# Mutations in a minibinder against a cyclophilin-like domain-containing protein

The target is a cyclophilin-like domain-containing protein.

Target sequence: MFKPTLLVLASITAASFSAVAADSAGIKVKITAGDHTMTATFYDNATTRELISRFPLTLPMEDLYHREMCYRFPDALPATETQTSGYEVGDIVYWAPRHSFVIMYGQNGERISNLQKVGRIHSGVGIFKHTGDVSVRFELDDERIAQ

Starting binder sequence: QDFYYYAEGLTDADREEMLDFLYPILEAPQDRELAEELVAERGFASVEAAMRDPEGLVYLYMTFRR

Backbone model:
């Protein structure tokens, strides 16, 4: 009688199938600052799910050190994948200890502790070299609006 | 511009501005604890020791501006 064997296989298959499906999604985001529009991909993690649940989100971002645009949230976002790491130009990150949401537009080689990766701007991040402090709007990139 | 550039040219006025920014923040216990952890990772004995060193002071200032 083969019924016990089928139950074991079904359990393993269901768990494996769910895990694979969850790991493949990236979320397309439109970012607007003044007259400039950029696209980014947000990774799938607890931090990005919270951010996306608040979209459309317009943040007053401060230009720091000719290197980064920063907004500090009043309350912590969930961040379960923090690490000490460097960054690349175009990275969007969350620095957990002071709730800081950051667009990295200049490279200085710093390794940053407690850094949660959020996403990456594909092109155009260099406009922040010239904006100073600016309001930045984040929203889901609607594929159907391409017309 | 990196942290090394700011530390090399630090004037007394720059130092005063950075301390004026940091002292109110460090009154909050959670920010004080964070600052102690961060400076210990860089080999300083205390937040006060780090703030006396130009590189430590600039590091704390720029980090807490974030």
């Amino acid at each position: 009688m083969f019924k016990p064997t089928l139950l074991v296989l079904a359990s393993i298959t269901a768990a494996s199938f769910s895990a694979v499906a969850a790991d493949s999604a990236g979320i397309k985001v439109k970012i607007t600052a003044g007259d400039h529009t950029m696209t980014a991909t947000f990774y799938d993690n607890a931090t990005t799910r919270e951010l996306i649940s608040r979209f459309p989100l317009t943040l007053p971002m401060e230009d720091l050190y000719h290197r980064e645009m920063c907004y500090r949230f009043p309350d912590a976002l969930p961040a379960t994948e923090t690490q000490t790491s460097g960054y690349e130009v175009g990275d969007i990150v969350y620095w957990a200890p002071r709730h800081s949401f950051v667009i990295m537009y200049g490279q200085n080689g710093e390794r940053i502790s407690n850094l949660q990766k959020v996403g990456r701007i594909h092109s155009g991040v260099g406009i922040f070299k010239h904006t100073g402090d600016v309001s930045v709007r984040f929203e889901l990139d609607d594929e159907r609006i391409a017309q | 511009q990196d942290f090394y550039y700011y530390a090399e040219g630090l004037t007394d006025a720059d130092r005063e501005e950075m301390l004026d920014f940091l002292y109110p923040i460090l009154e909050a216990p959670q920010d004080r604890e964070l600052a102690e952890e961060l400076v210990a990772e860089r080999g300083f004995a205390s937040v006060e020791a780090a703030m006396r060193d130009p590189e430590g002071l600039v590091y704390l200032y720029m980090t807490f501006r974030r």

Every structure and binding effect described here is predicted by computation, not measured.

## L38I + Y61M

The predicted effect of L38I + Y61M is strongly negative relative to the starting binder, the first baseline. Binder L38, in helix 3, only grazes target W95 and S113, and binder Y61, in helix 5, only grazes target Y65. The mutant cannot be placed reliably on the target. Such light contacts do not explain so large a loss, and the two mutations cannot be judged separately. Neither is kept.

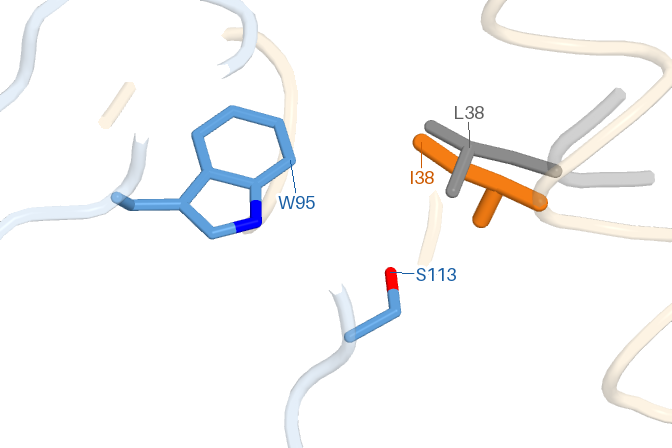
L38I beside target W95 and S113, with the old side chain in gray, the new one in orange and target residues in blue. Here and below, any dashes link polar atoms that lie close in one sampled model; only those that persist from model to model count as bonds in the text.

## F64L

F64L has a positive predicted effect. In helix 5, binder F64 lies against target R98 and makes backbone hydrogen bonds to target R72 and R98. Leucine retains the bond to R98 but gives up the packing and the bond to R72, while binder R65 loses its contact with target L64. These losses do not account for the gain, although a smaller side chain may let the end of the helix settle more comfortably. This mutant becomes the baseline.

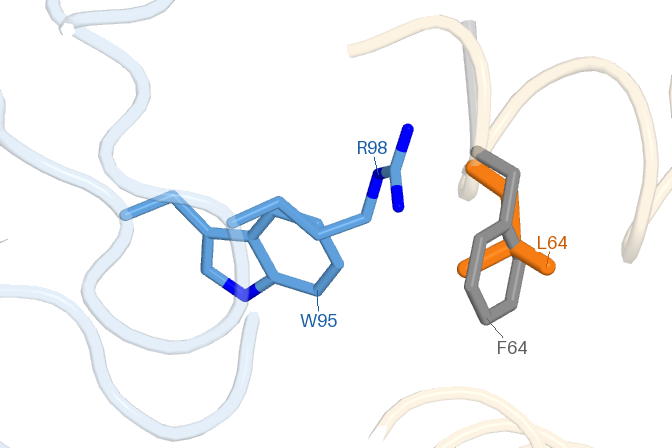
F64L with target W95 and R98.

## Y23N

For Y23N, the predicted effect is negative. Neither residue at this helix 2 position holds a steady contact with the target, so the interface offers no explanation. Asparagine is smaller than tyrosine and favors helices less, which could weaken the binder's own fold. The baseline keeps Y23.

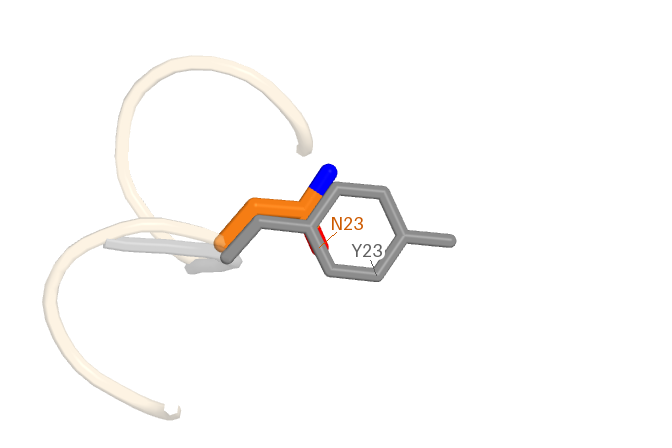
Y23N, with no target residue near enough to draw.

## D53N

D53N is predicted to be essentially neutral. The position lies in a binder loop and has no lasting target contact before or after the mutation. Replacing a carboxylate with an amide of similar shape removes a charge that appears to matter little here. The baseline is unchanged.

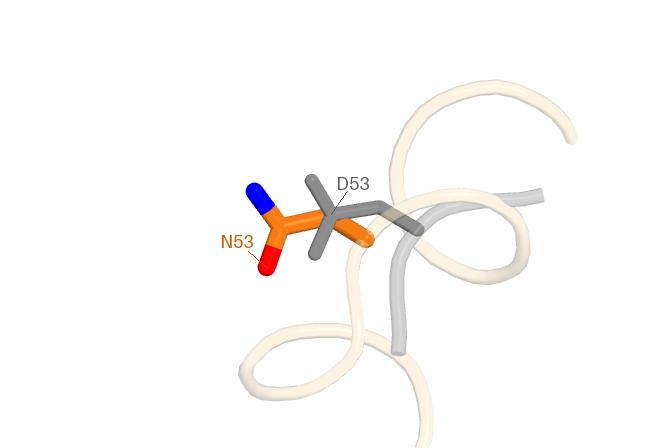
D53N, with no target residue within drawing range.

## R66A

R66A produces a large negative predicted effect. R66, the binder's last residue, forms salt bridges with target E68 and E110, rests against target W95 and V102, and makes backbone hydrogen bonds to target R72 and S100. It also sits near the like charge of target R67. With alanine, no dependable binding pose emerges. A methyl group can neither reach the glutamates nor cover the hydrophobic surface, which suggests that arginine anchors the complex. R66 stays.

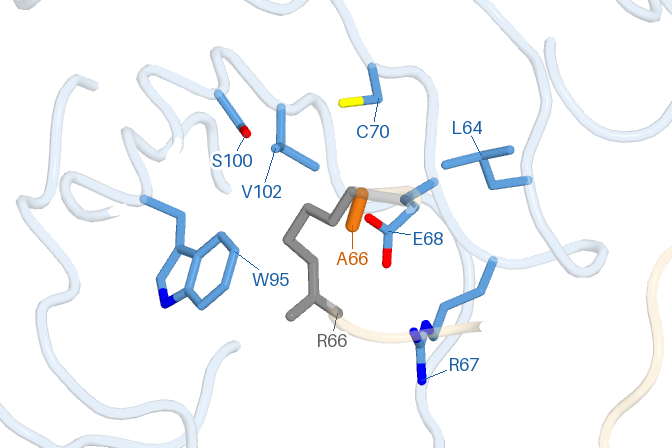
R66A laid onto the baseline pose, among target residues including E68, W95, S100 and V102.

## I25Q + R66Y

The predicted effect of I25Q + R66Y is also strongly negative. Binder I25, in helix 2, brushes target R98, while binder R66 engages target E68, E110, W95 and V102. The mutant's position on the target is uncertain. Tyrosine offers bulk but no positive charge for the glutamates, a plausible cause given R66A, though the polar glutamine at position 25 may contribute. Both mutations are dropped.

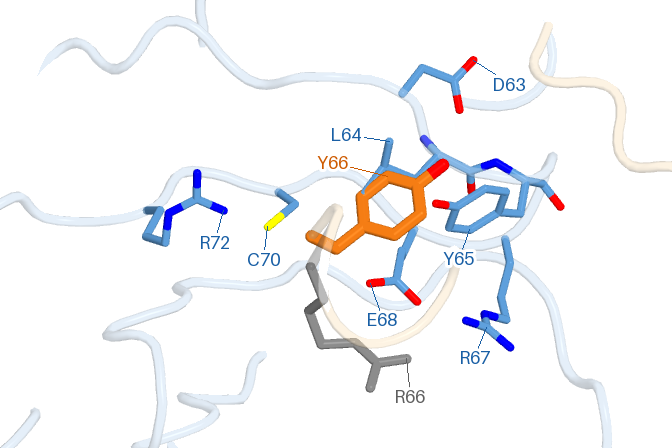
R66Y laid onto the baseline pose, near target residues including L64, R67, E68 and R72.

## F3L

With F3L, the predicted effect is negative. Binder F3, in helix 1, packs against target E110, whereas leucine has no persistent target contact. The shorter, nonaromatic side chain probably cannot reach this target loop as well as the ring does. The baseline retains F3.

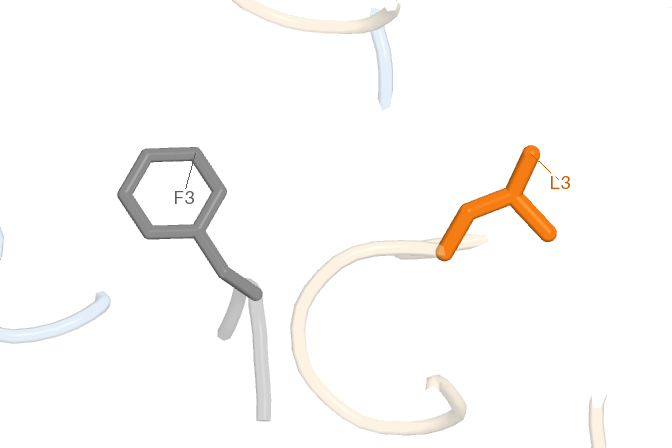
F3L with the old binder laid onto the new pose and no target residue close enough to draw.

## R65N

R65N has a negative predicted effect. Binder R65, in helix 5, forms a salt bridge with target E62 and a backbone hydrogen bond to target R72. Asparagine preserves the backbone bond and adds a hydrogen bond to target Y65, but the salt bridge disappears. A short, neutral amide seems to be an incomplete substitute for a long cation beside E62. The mutation is not adopted.

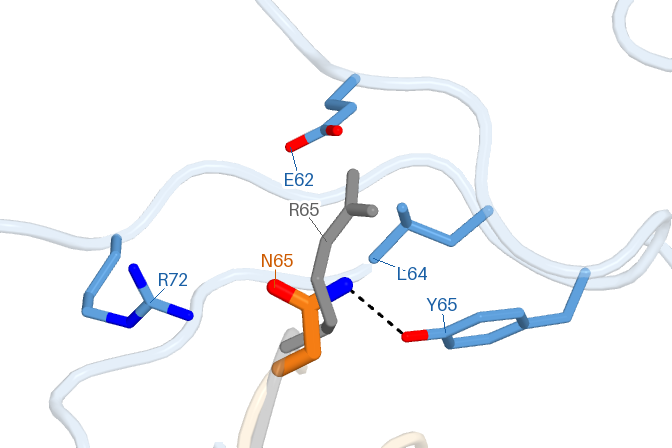
R65N with target E62, L64, Y65 and R72.

## R66N

For R66N, the predicted effect is large and negative. The arginine's salt bridges with target E68 and E110 and its packing against target W95 and V102 give way to a complex with no well-defined arrangement. Asparagine can form hydrogen bonds, but it lacks both reach and charge, so polarity alone appears insufficient. The baseline stands.

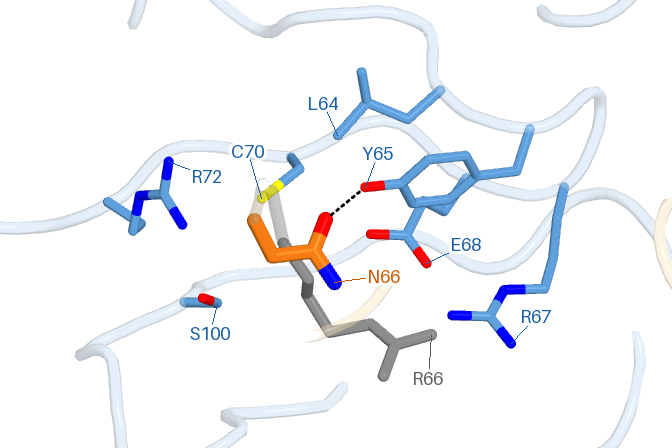
R66N among target residues including R67, E68, R72 and S100.

## G9N + L34I

Together, G9N + L34I have a positive predicted effect. Binder position 9, in helix 1, has no steady target contact as either residue. In helix 3, binder L34 lies against target P97 and R98, while isoleucine keeps only P97. Binder M62 also loses its backbone hydrogen bond to target Y65.

These changes do not explain the improvement. Replacing flexible glycine might steady helix 1, or isoleucine might fit the proline better, but neither mutation is tested alone. Both join F64L in the new baseline.

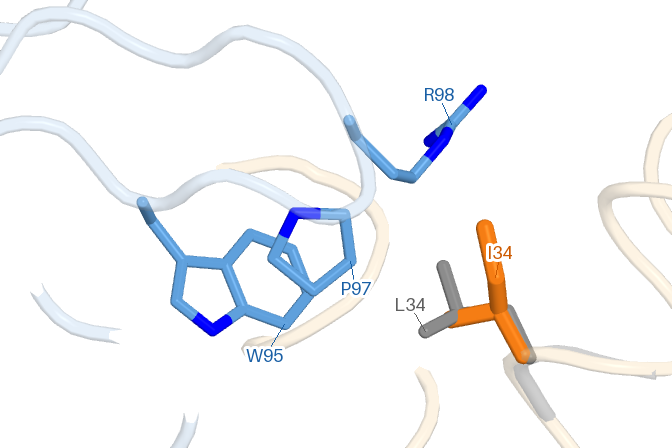
L34I with target W95, P97 and R98, with the old binder laid onto the new pose.

## E37Q

E37Q makes no appreciable predicted difference. Neither glutamate nor glutamine at this helix 3 position engages the target consistently. As with D53N, removing a negative charge that has no target partner appears to be tolerated. The baseline keeps E37.

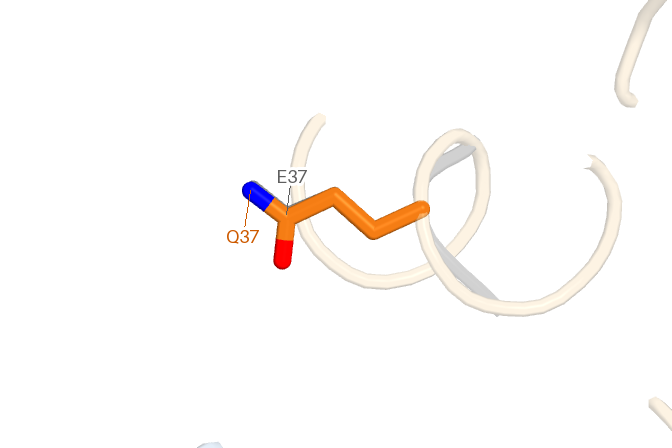
E37Q, with no target residue near enough to show.

## I25F

The predicted effect of I25F is strongly negative. Both isoleucine and phenylalanine lie against target R98, but contacts change elsewhere. Binder D31 loses its salt bridge with target R98, binder D2 loses its salt bridge with target R67, and binder R65 no longer rests against target Y65. Binder M62 regains its backbone hydrogen bond to target Y65. The larger ring may displace R98 or shift the binder's helices, disturbing distant charge pairs. I25 is retained.

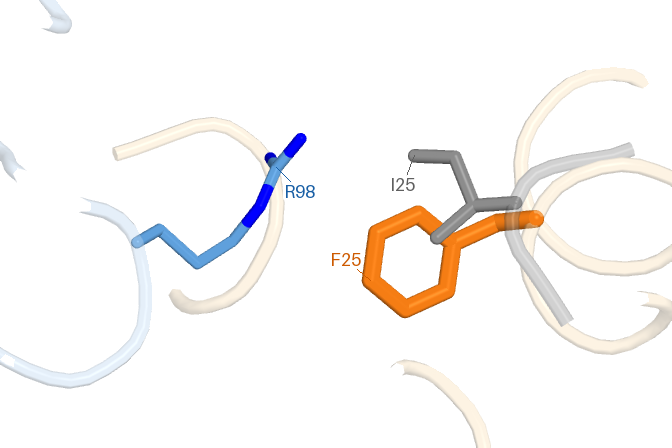
I25F beside target R98.

## L38F

L38F gives a large negative predicted effect. In this baseline, binder L38 sits against target W95, and with phenylalanine the binding pose becomes unreliable. The space beside the tryptophan may be too tight for a rigid ring. The earlier mutant containing L38I is consistent with a need for leucine's particular shape, although it also carries Y61M. L38 stays.

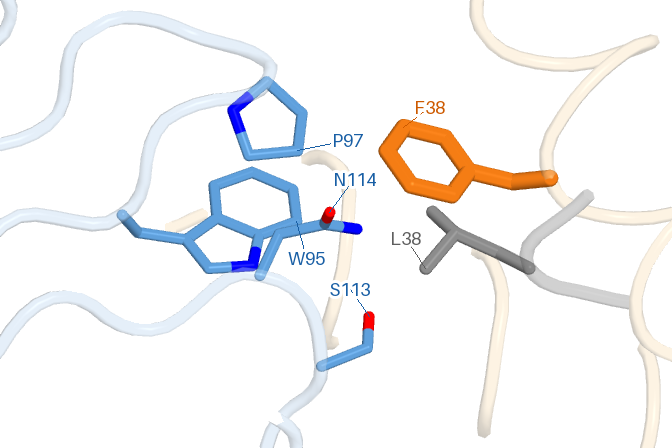
L38F with target W95, P97, S113 and N114.

## R65F

For R65F, the predicted effect is strongly negative. Binder R65 pairs with target E62, lies along target Y65 and makes a backbone hydrogen bond to target R72. The mutant has no trustworthy placement. Like asparagine, phenylalanine removes the charge, but it also lacks side-chain hydrogen bonding and adds rigid bulk, which may explain its greater cost. The mutation is discarded.

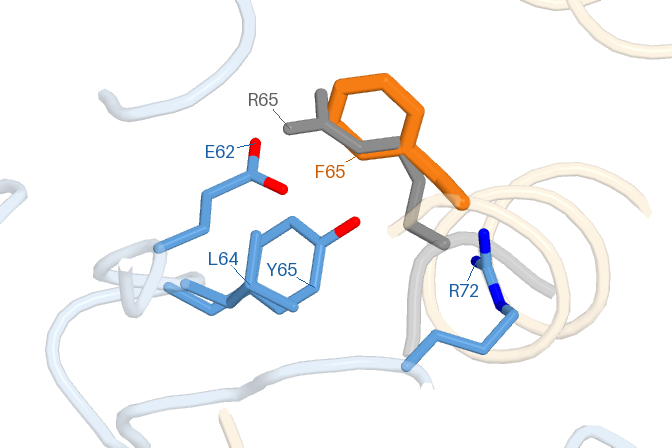
R65F laid onto the baseline pose, with target E62, L64, Y65 and R72.

## F3Y

F3Y has a positive predicted effect. In the current baseline, binder F3 no longer holds a steady target contact. Tyrosine packs against target E110 and forms hydrogen bonds with target R67 and E110, and binder M62 recovers its backbone hydrogen bond to target Y65. The added hydroxyl can both donate and accept hydrogen bonds, which suits a patch bearing both charges. Together with F3L, this suggests a preference for a long aromatic side chain with a polar tip. F3Y enters the baseline.

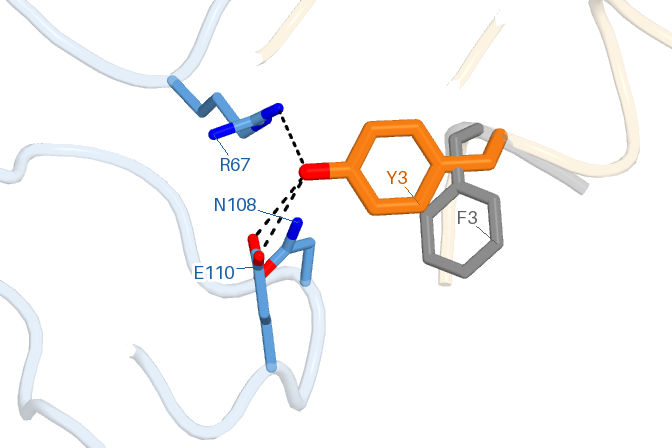
F3Y with target R67, N108 and E110.

## D2Y

The predicted effect of D2Y is large and negative. Binder D2, in helix 1, lies against target R67, forms a salt bridge with it and hydrogen-bonds to target N108. Tyrosine merely packs against N108, and binder Y3 loses its hydrogen bond to R67. The aspartate's charge probably secures this end of the helix and may hold R67 in place for Y3. The baseline keeps D2.

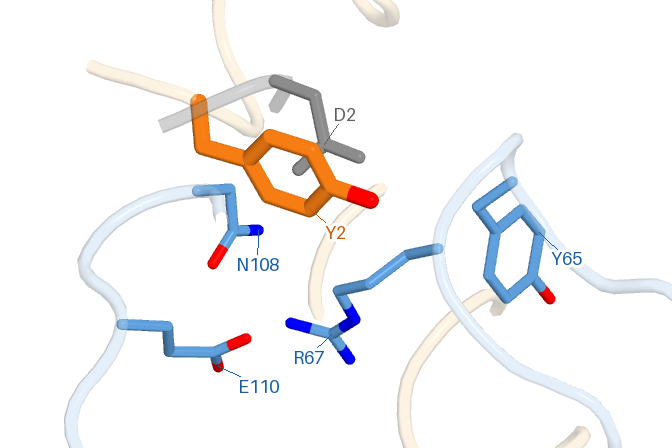
D2Y with target Y65, R67, N108 and E110.

## D2N + I25L

D2N + I25L has a strongly negative predicted effect. Asparagine at binder position 2 retains none of the aspartate's contacts with target R67 and N108. At position 25, leucine packs against target R98, which isoleucine only skims in this baseline. Since asparagine nearly matches aspartate in shape, the lost charge is a likely cause, in agreement with D2Y, but a cost from I25L cannot be excluded. Neither mutation is kept.

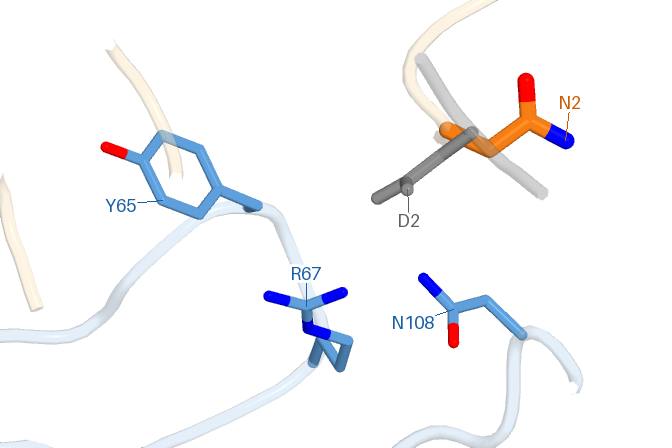
D2N with target Y65, R67 and N108.

## R66K

With R66K, the predicted effect is strongly negative. Here binder R66 forms a salt bridge with target E68, packs against target W95, S100 and V102, and makes backbone hydrogen bonds to target R72 and S100. Lysine preserves the positive charge, yet no reliable pose results. Taken with the alanine, asparagine and tyrosine mutants, this suggests that the site needs arginine's reach and flat, hydrogen-bonding guanidinium group as well as its charge. R66 remains.

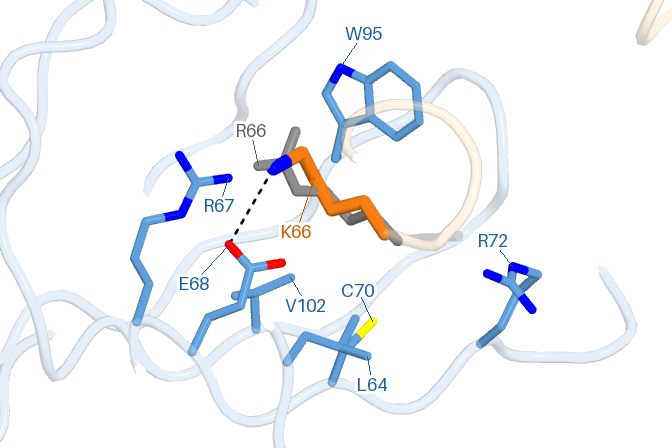
R66K among target residues including E68, R72, W95 and V102.

## Final design

The best design carries F3Y + G9N + L34I + F64L. Its predicted binding is far better than that of the starting binder, and its interface is modelled with confidence.

Final binder sequence: QDYYYYAENLTDADREEMLDFLYPILEAPQDREIAEELVAERGFASVEAAMRDPEGLVYLYMTLRR

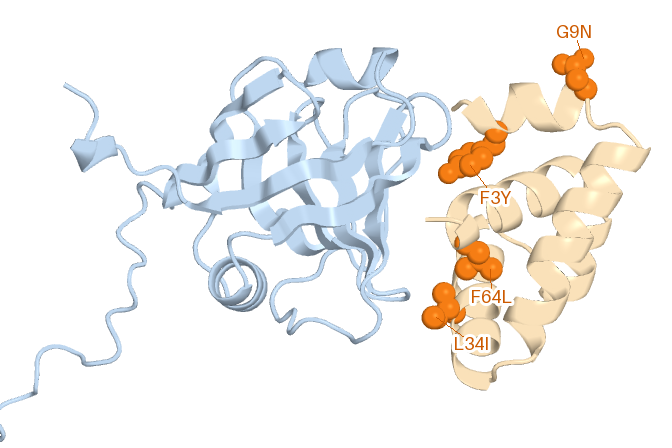
The final complex, with the target in pale blue, the binder in pale orange and side chains that differ from the start as orange spheres.

## What the predictions favor

The predictions favor a binder anchored by two C-terminal arginines. R66 pairs with target E68 and lies against target W95 and V102, and no tested replacement serves, even lysine. R65 supplies a long, positive side chain for target E62. Nearby, binder M62 and T63 rest against target Y65 and W95, respectively, and leucine is preferred to phenylalanine at position 64.

In helix 1, the favored residues are a negatively charged D2 for target R67 and N108, and Y3, whose ring and hydroxyl suit target E110 and R67. Helix 3 provides aliphatic side chains, I34 against target P97 and L38 against target W95, although I34 is supported only in combination with N9. Binder D31 pairs with target R98 and binder E41 hydrogen-bonds to target S113, but neither is tested by mutation.

The predictions disfavor removing the charge at binder positions 2, 65 or 66, and placing phenylalanine at 25 or 38. Neutral amides are tolerated at 37 and 53, but Y23N shows that a position without target contacts is not necessarily free to change.